The target is a DinB family protein from Planctomycetota. The site is a largely helical surface, where hydrophobic side chains lie among histidines and flexible loops.

Target sequence: MSMSTAPAATTPLDHALGIFADTLVWITDAVKDIPDARLAEQPQGNVNHPAWTLSHLNLTAGFLLQLLDETCPDFDPADGAKFGPGSKPVPDLSVHATKETLLRQLTQRHALLDAAIRAKHAAYFDRPSPENLRHFAPTLGRITMFLIASHESYHLGQLMQWRRAAGMTK

The starting binder, an 82-residue helical miniprotein: MKPEELLEELKKLQKELIKEIMNKEKSLEERKKSLKEMRKKIKKLVKEFEKHGFHEIDYQDIMMFPAMYYNMLKRMVKKKEK

A model of the two together, with the target as the first chain:
């Protein structure tokens, strides 16, 4: 009898982790040619600028790590007032870390999330969300799926619009 | 409560939670008391939020971050108990 080793079925979170990895590549490519001095510009009414976007994505990645019972290196709770929802980004580069720092941090948090998600049994993600998050998503898996697939892709779309408004062609 | 007032209350709650998390001077007992108070506030605002009917983005922007900060504070208290 041959040992047939059909590949393990890809779970919804495995697909989302593929998107998560691709999105990091696209975010990195989208900002690499933006001069650092221009990262806080708001051309043509594009309020969310690249420095804010990178800061905001780092903030949400850090939240997800902690929601999944993982340590988030260098997490600063004060960032929520500056880069959270309802914040109004201003063209002030000085409130943000450098592009190099933000990309290194985002890459690190992506790697930590990928490892943490892959290390958990599938049943972990069927757990109910914390009581005060159940209105948003009923399970940890739904919150996780949203933050690694939908939320970062949404902000990548905003970043690409910013690039167009800023005249970035490459 | 009107949507604009709800938004301002949620921003205020987020600021209170951030201040609580960053305050290094509080004892475990003081943090437990704060946690109980913050739970009541967020529960009230969640109920108001549910009454308004929401677009997905507005709901995520308005409620998710205060809830995440509350759960962060809760984990800090839990870790210090043990």
């Amino acid at each position: 009898m041959s040992m047939s080793t059909a590949p393990a079925a890809t779970t919804p979170l495995d697909h989302a982790l593929g998107i998560f990895a691709d999105t990091l590549v696209w975010i990195t490519d989208a900002v690499k040619d933006i001069p650092d001095a221009r990262l806080a510009e708001q051309p043509q009414g594009n309020v969310n600028h690249p420095a804010w976007t990178l800061s905001h994505l780092n903030l949400t990645a850090g939240f997800l790590l902690q929601l999944l019972d993982e340590t988030c290196p260098d997490f600063d709770p004060a960032d929520g007032a500056k880069f959270g929802p309802g914040s109004k980004p201003v063209p002030d580069l000085s409130v943000h870390a450098t592009k190099e720092t933000l990309l290194r941090q985002l890459t690190q948090r992506h790697a930590l999330l990928d490892a943490a998600i892959r290390a958990k049994h599938a049943a972990y993600f069927d757990r109910p969300s914390p009581e005060n998050l159940r209105h948003f998503a009923p399970t940890l898996g739904r919150i996780t799926m949203f933050l690694i697939a939908s939320h970062e892709s949404y902000h990548l779309g905003q970043l690409m619009q910013w690039r167009r408004a800023a005249g970035m062609t490459k | 409560m009107k949507p604009e007032e709800l938004l301002e209350e949620l921003k205020k709650l987020q600021k209170e939670l951030i201040k609580e998390i960053m305050n290094k001077e509080k004892s475990l007992e003081e943090r437990k008391k704060s946690l109980k108070e913050m739970r009541k506030k967020i529960k009230k605002l969640v109920k108001e939020f549910e009454k308004h009917g929401f677009h997905e983005i507005d709901y995520q922007d308005i409620m998710m971050f205060p809830a995440m900060y509350y759960n962060m504070l809760k984990r800090m208290v839990k870790k210090k108990e043990k």

Every structure and outcome here is a model's prediction, untested by experiment. Each round changes the current lead, initially this starting binder.

## Round 1: R39, I57, M72

Which way does predicted binding go with R39->I, I57->V and M72->A? Sharply downward.

Originally, R39 forms a salt bridge with target E131, I57 touches target Y154, and M72 lies against target Q66, F75 and P77. Removing charge and bulk plausibly weakens these contacts, but the variant has no reliable pose to confirm it.

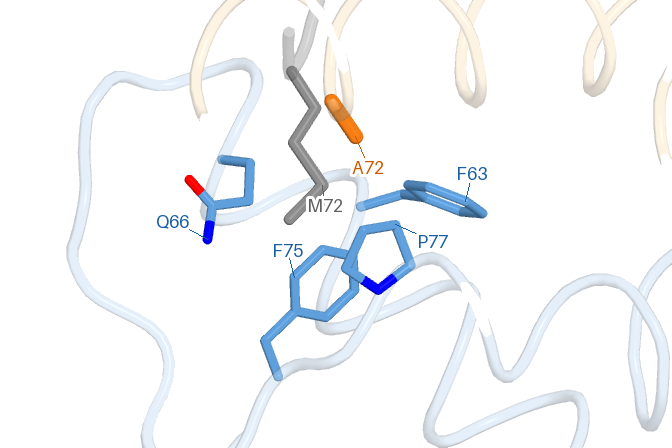
M72->A near target Q66, F75 and P77, with the old side chain gray, the new one orange and target residues blue. Each close-up shows one of several predicted models, with close polar atoms joined by dashes; the description keeps to bonds found in a majority of the models.

## Round 2: K11, R75

Where does predicted affinity move with K11->A and R75->S? Downward.

Alanine only grazes target G86, where lysine rested, and serine loses arginine's hydrogen bond to the backbone of target Q66. Both replacements seem too short to reach their partners.

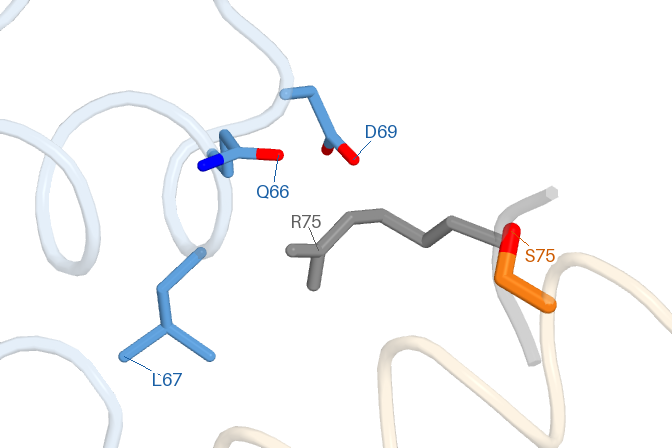
R75->S near target Q66, L67 and D69.

## Round 3: K11, M68

Is predicted binding diminished by K11->Y and M68->V? Yes, it is.

K11 normally meets target G86, and M68 nestles against target F63, L67 and L133. Valine is shorter and less suited to helices, which may matter, although the variant's placement is uncertain.

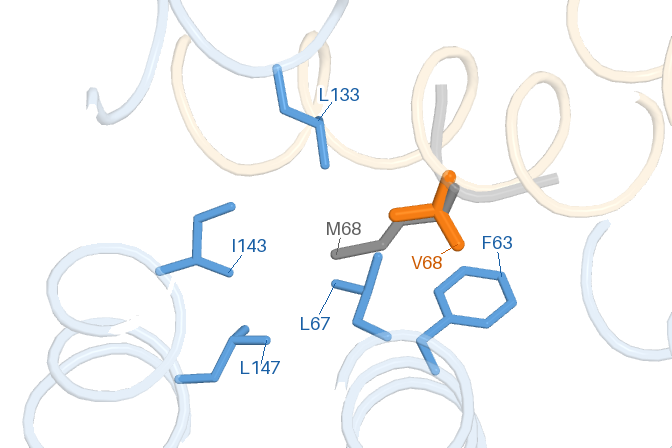
M68->V near target F63, L67 and L133.

## Round 4: D61

If built, would the D61->E variant beat the current lead? Most likely, yes.

Aspartate rests against target P85. Glutamate keeps that contact and adds hydrogen bonds to target H56 and H151, presumably because its extra methylene brings the carboxylate within reach. This variant becomes the current lead.

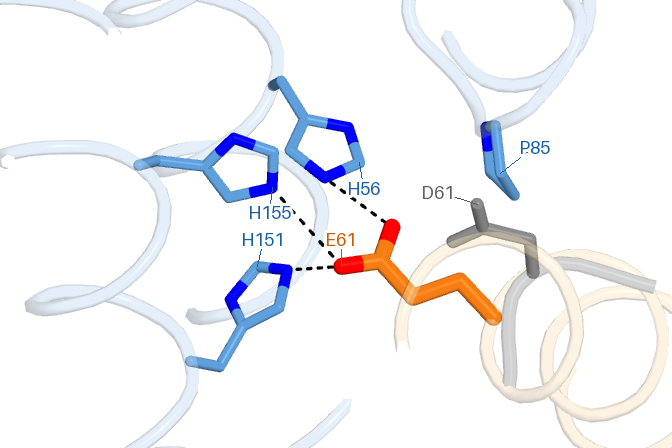
D61->E near target H56, P85 and H151.

## Round 5: Y70

In which direction does Y70->P send modelled binding? Steeply downward.

Y70 only brushes target N132, so lost contact explains little, and no dependable pose emerges. Proline lacks a backbone NH and probably disrupts the binder's third helix, which carries much of the interface.

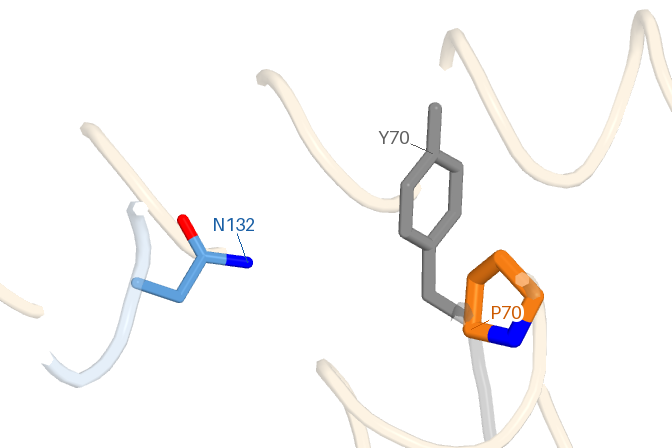
Y70->P near target N132.

## Round 6: I62, Y69

How does computed affinity shift with I62->L and Y69->E? It falls a long way.

Leucine preserves the contact with target P85. Y69, however, lies against target F63, P77 and G80 and hydrogen-bonds to the backbone of the latter two, while glutamate retains only F63. That makes the missing tyrosine the likelier cause.

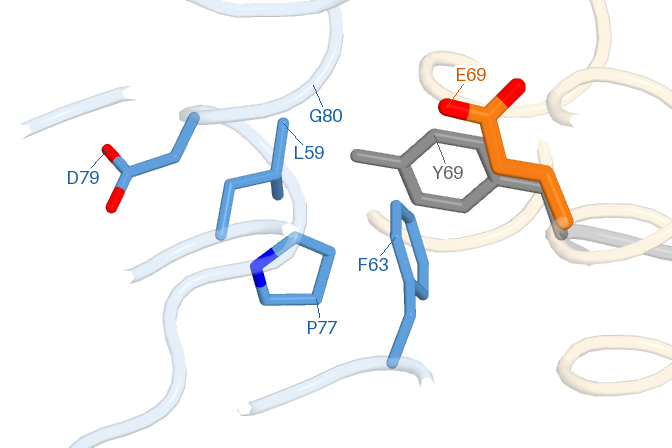
Y69->E near target F63, P77 and G80.

## Round 7: D58, E61, M64

Do D58->H, E61->R and M64->A diminish predicted binding? Yes, greatly.

Histidine gives up D58's hydrogen bond to target Y154, and arginine loses E61's bonds to the target histidines. Alanine still touches target F136 but misses L133 and F146. Polar and hydrophobic contacts disappear together, so their costs cannot be separated.

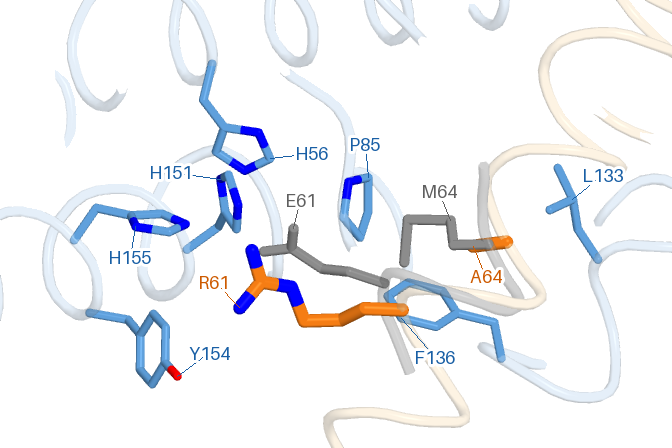
E61->R and M64->A near target H56, L133, F146 and H151.

## Round 8: V46, F49, F65

Would a binder carrying V46->L, F49->I and F65->L outdo the current lead? Probably not; it is expected to fall far short.

Positions 46 and 49 both let go of target H135. Leucine at 65 keeps target F63, G84 and P85 but loses H56, L59 and T60, suggesting that this pocket needs the ring's reach.

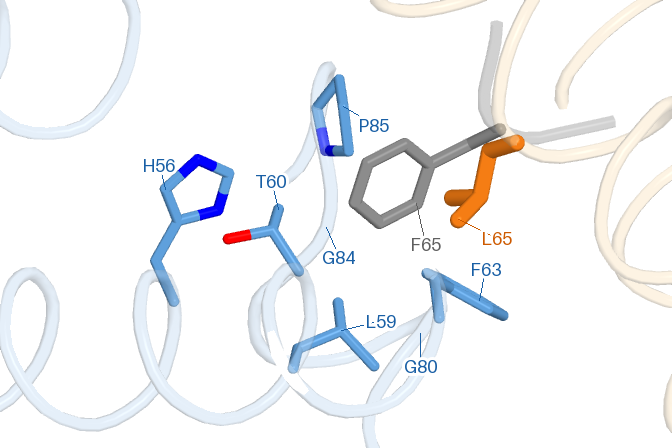
F65->L near target H56, L59, T60 and F63.

## Round 9: D58, E61, M68

What direction does predicted binding take with D58->E, E61->A and M68->W? Far downward.

The hydrogen bonds to target Y154, H56 and H151 vanish. Tryptophan leaves target L67 and spreads across T60, F63, L133 and L147, but this broader coverage does not rescue the combination.

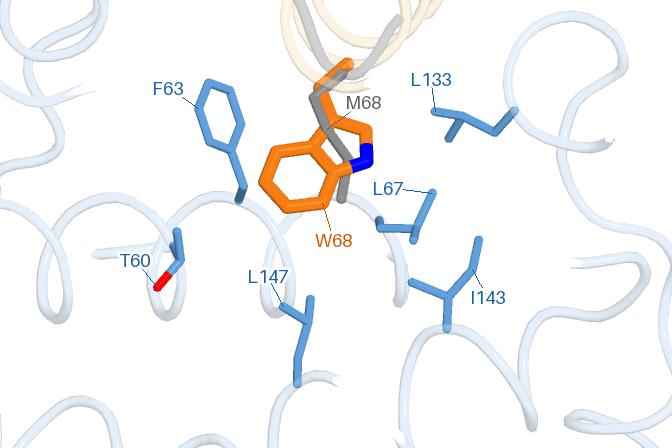
M68->W near target T60, F63, L133 and L147.

## Round 10: K11, D58

Which way do K11->T and D58->F move modelled affinity? Strongly downward.

Threonine scarcely reaches target G86. Phenylalanine cannot reproduce aspartate's hydrogen bond to target Y154 and merely skims that ring, so it appears to offer little in exchange.

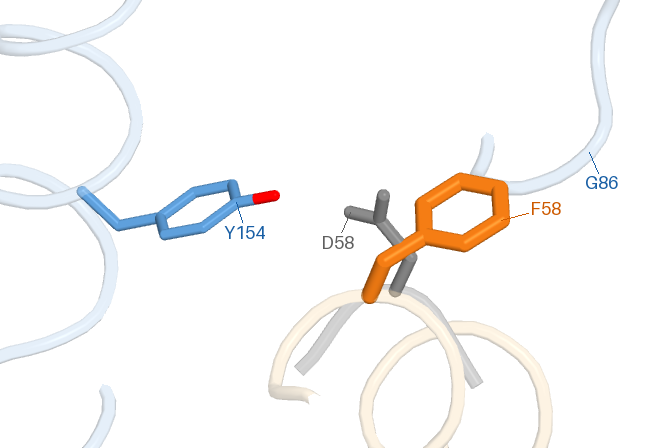
D58->F near target G86 and Y154.

## Round 11: E61, M68, Y69

Is computed binding weaker with E61->A, M68->Q and Y69->L? Yes, much weaker.

The model cannot place this variant with confidence. Chemically, it removes the groups that bond to the target's histidines and loop backbone, and puts a polar amide where methionine meets hydrophobic target F63 and L67.

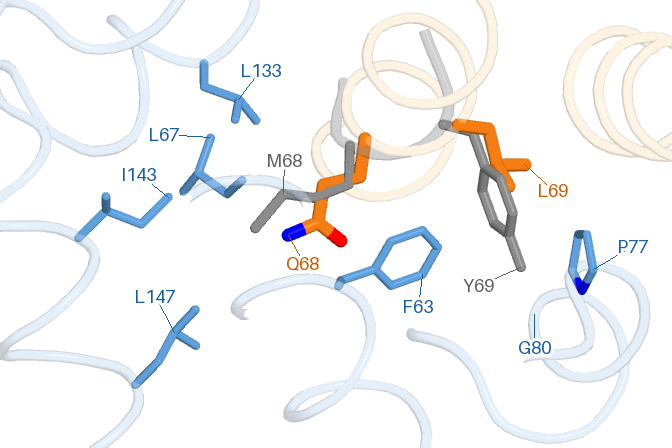
Y69->L and M68->Q near target F63, L67, P77 and G80.

## Round 12: I21, A67, Y69

Would I21->P, A67->L and Y69->D together beat the current lead? Probably not; the prediction is far poorer.

With no trustworthy pose, we can only infer why. Proline may distort the helix where I21 meets target P77, leucine may crowd target N132 and L133 where alanine fits, and aspartate lacks tyrosine's ring and reach.

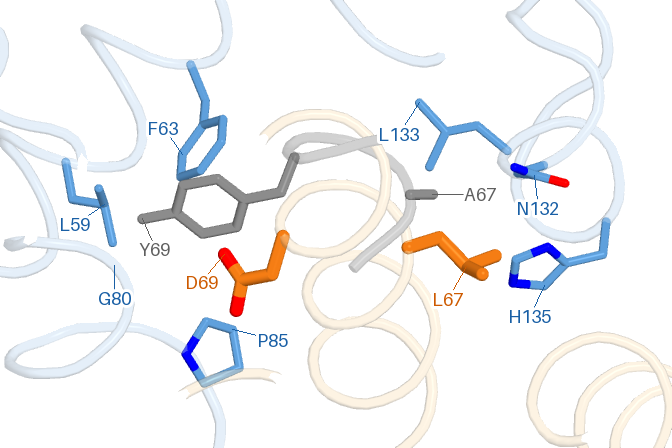
Y69->D and A67->L near target F63, G80, N132 and L133.

## Round 13: E50, M68

In which direction does predicted binding go with E50->Q and M68->L? Upward.

Glutamine still touches target H135, and leucine still meets target F63 and L67, so the contacts hardly explain the gain. Leucine may fit more snugly, or losing the charge may help. Both changes enter the current lead.

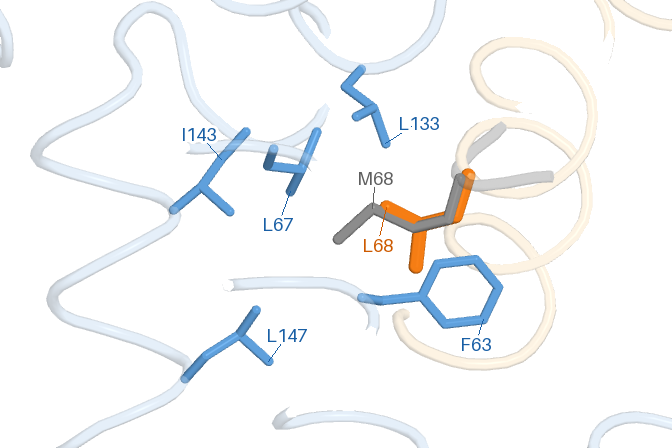
M68->L near target F63 and L67.

## Round 14: I42, F49, R75

Where does computed affinity head with I42->K, F49->R and R75->L? Well downward.

Lysine adds a hydrogen bond to the backbone of target N132, and position 49 stays marginal beside target H135. Leucine, though, loses R75's bond to target Q66, and binder K43's salt bridge with target E131 disappears. These losses may outweigh the addition.

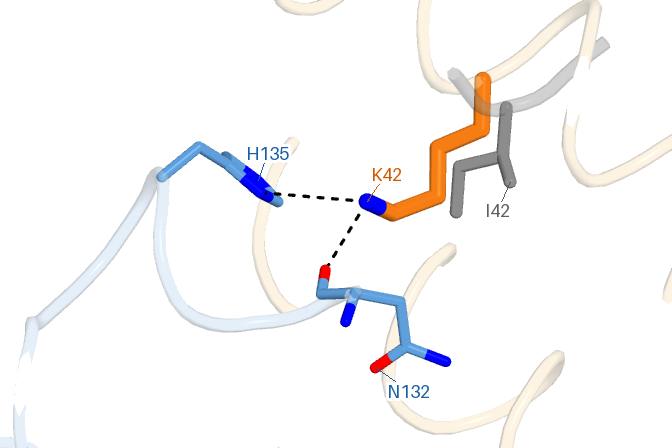
I42->K near target N132 and H135.

## Round 15: I57, Q60, I62

Is predicted binding diminished by I57->M, Q60->I and I62->H? No, it is enhanced.

Methionine keeps target F146 and Y154 and also reaches H151. Isoleucine still meets target F136, perhaps suiting that ring better than glutamine, and histidine stays against target P85. Binder M64 gains target L147, while D58 loses target Y154, so that hydrogen bond seems dispensable here. The changes share the credit and all enter the current lead.

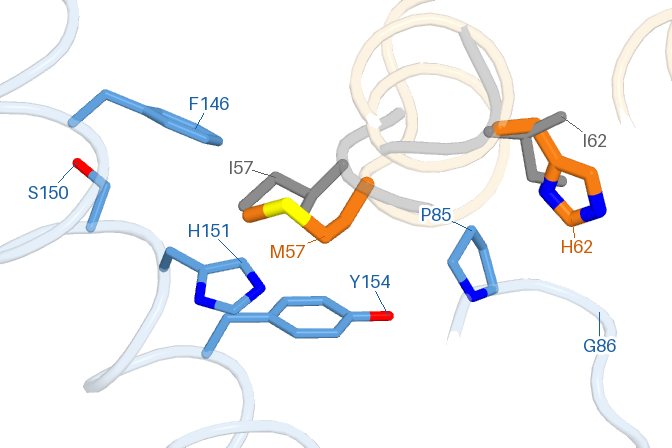
I57->M and I62->H near target P85, F146, H151 and Y154.

## Round 16: M72, R75

Would the variant with M72->L and R75->K beat the current lead? Probably not; they are predicted to be about even.

Leucine keeps target P77 but loses F75. Lysine preserves arginine's salt bridge with target D69 and adds a bond to the backbone of target Q66. These differences may cancel, and the current lead stands.

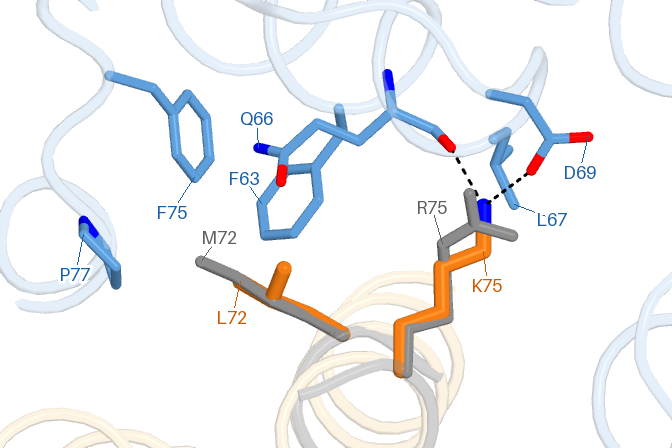
M72->L and R75->K near target Q66, D69, F75 and P77.

## What the target wants

The best design comes from round 15 and carries E50->Q, I57->M, Q60->I, D61->E, I62->H and M68->L. It is predicted to bind far better than the start, with a confidently modelled interface.

Final sequence: MKPEELLEELKKLQKELIKEIMNKEKSLEERKKSLKEMRKKIKKLVKEFQKHGFHEMDYIEHMMFPALYYNMLKRMVKKKEK

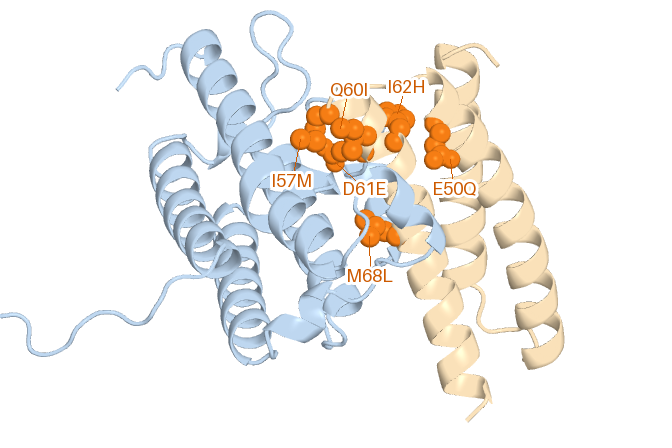
The final complex, with the target pale blue, the binder pale orange and side chains that differ from the start as orange spheres.

The predictions favor an intact third helix carrying the interface. Its clearest preference is glutamate at 61, which in the final model bonds to target H56, H151 and H155. Grouped changes suggest keeping aromatic F65 against target L59 and F63, and Y69 for its ring and its bonds to the backbone of target P77 and G80.

Around these, the models favor hydrophobic M57, I60, M64 and L68 against the target's aromatic and leucine side chains, with small A67 beside target N132. At the edges, they favor long, positive side chains: K11 by target G86, R39 and K43 by target E131, and arginine or lysine at 75 by target D69.

The predictions argue against proline within the helices, shortening the aromatic anchors, and giving up the carboxylate at 61. Extra bulk or a new hydrogen bond is no guarantee of a gain when established contacts are lost along the way.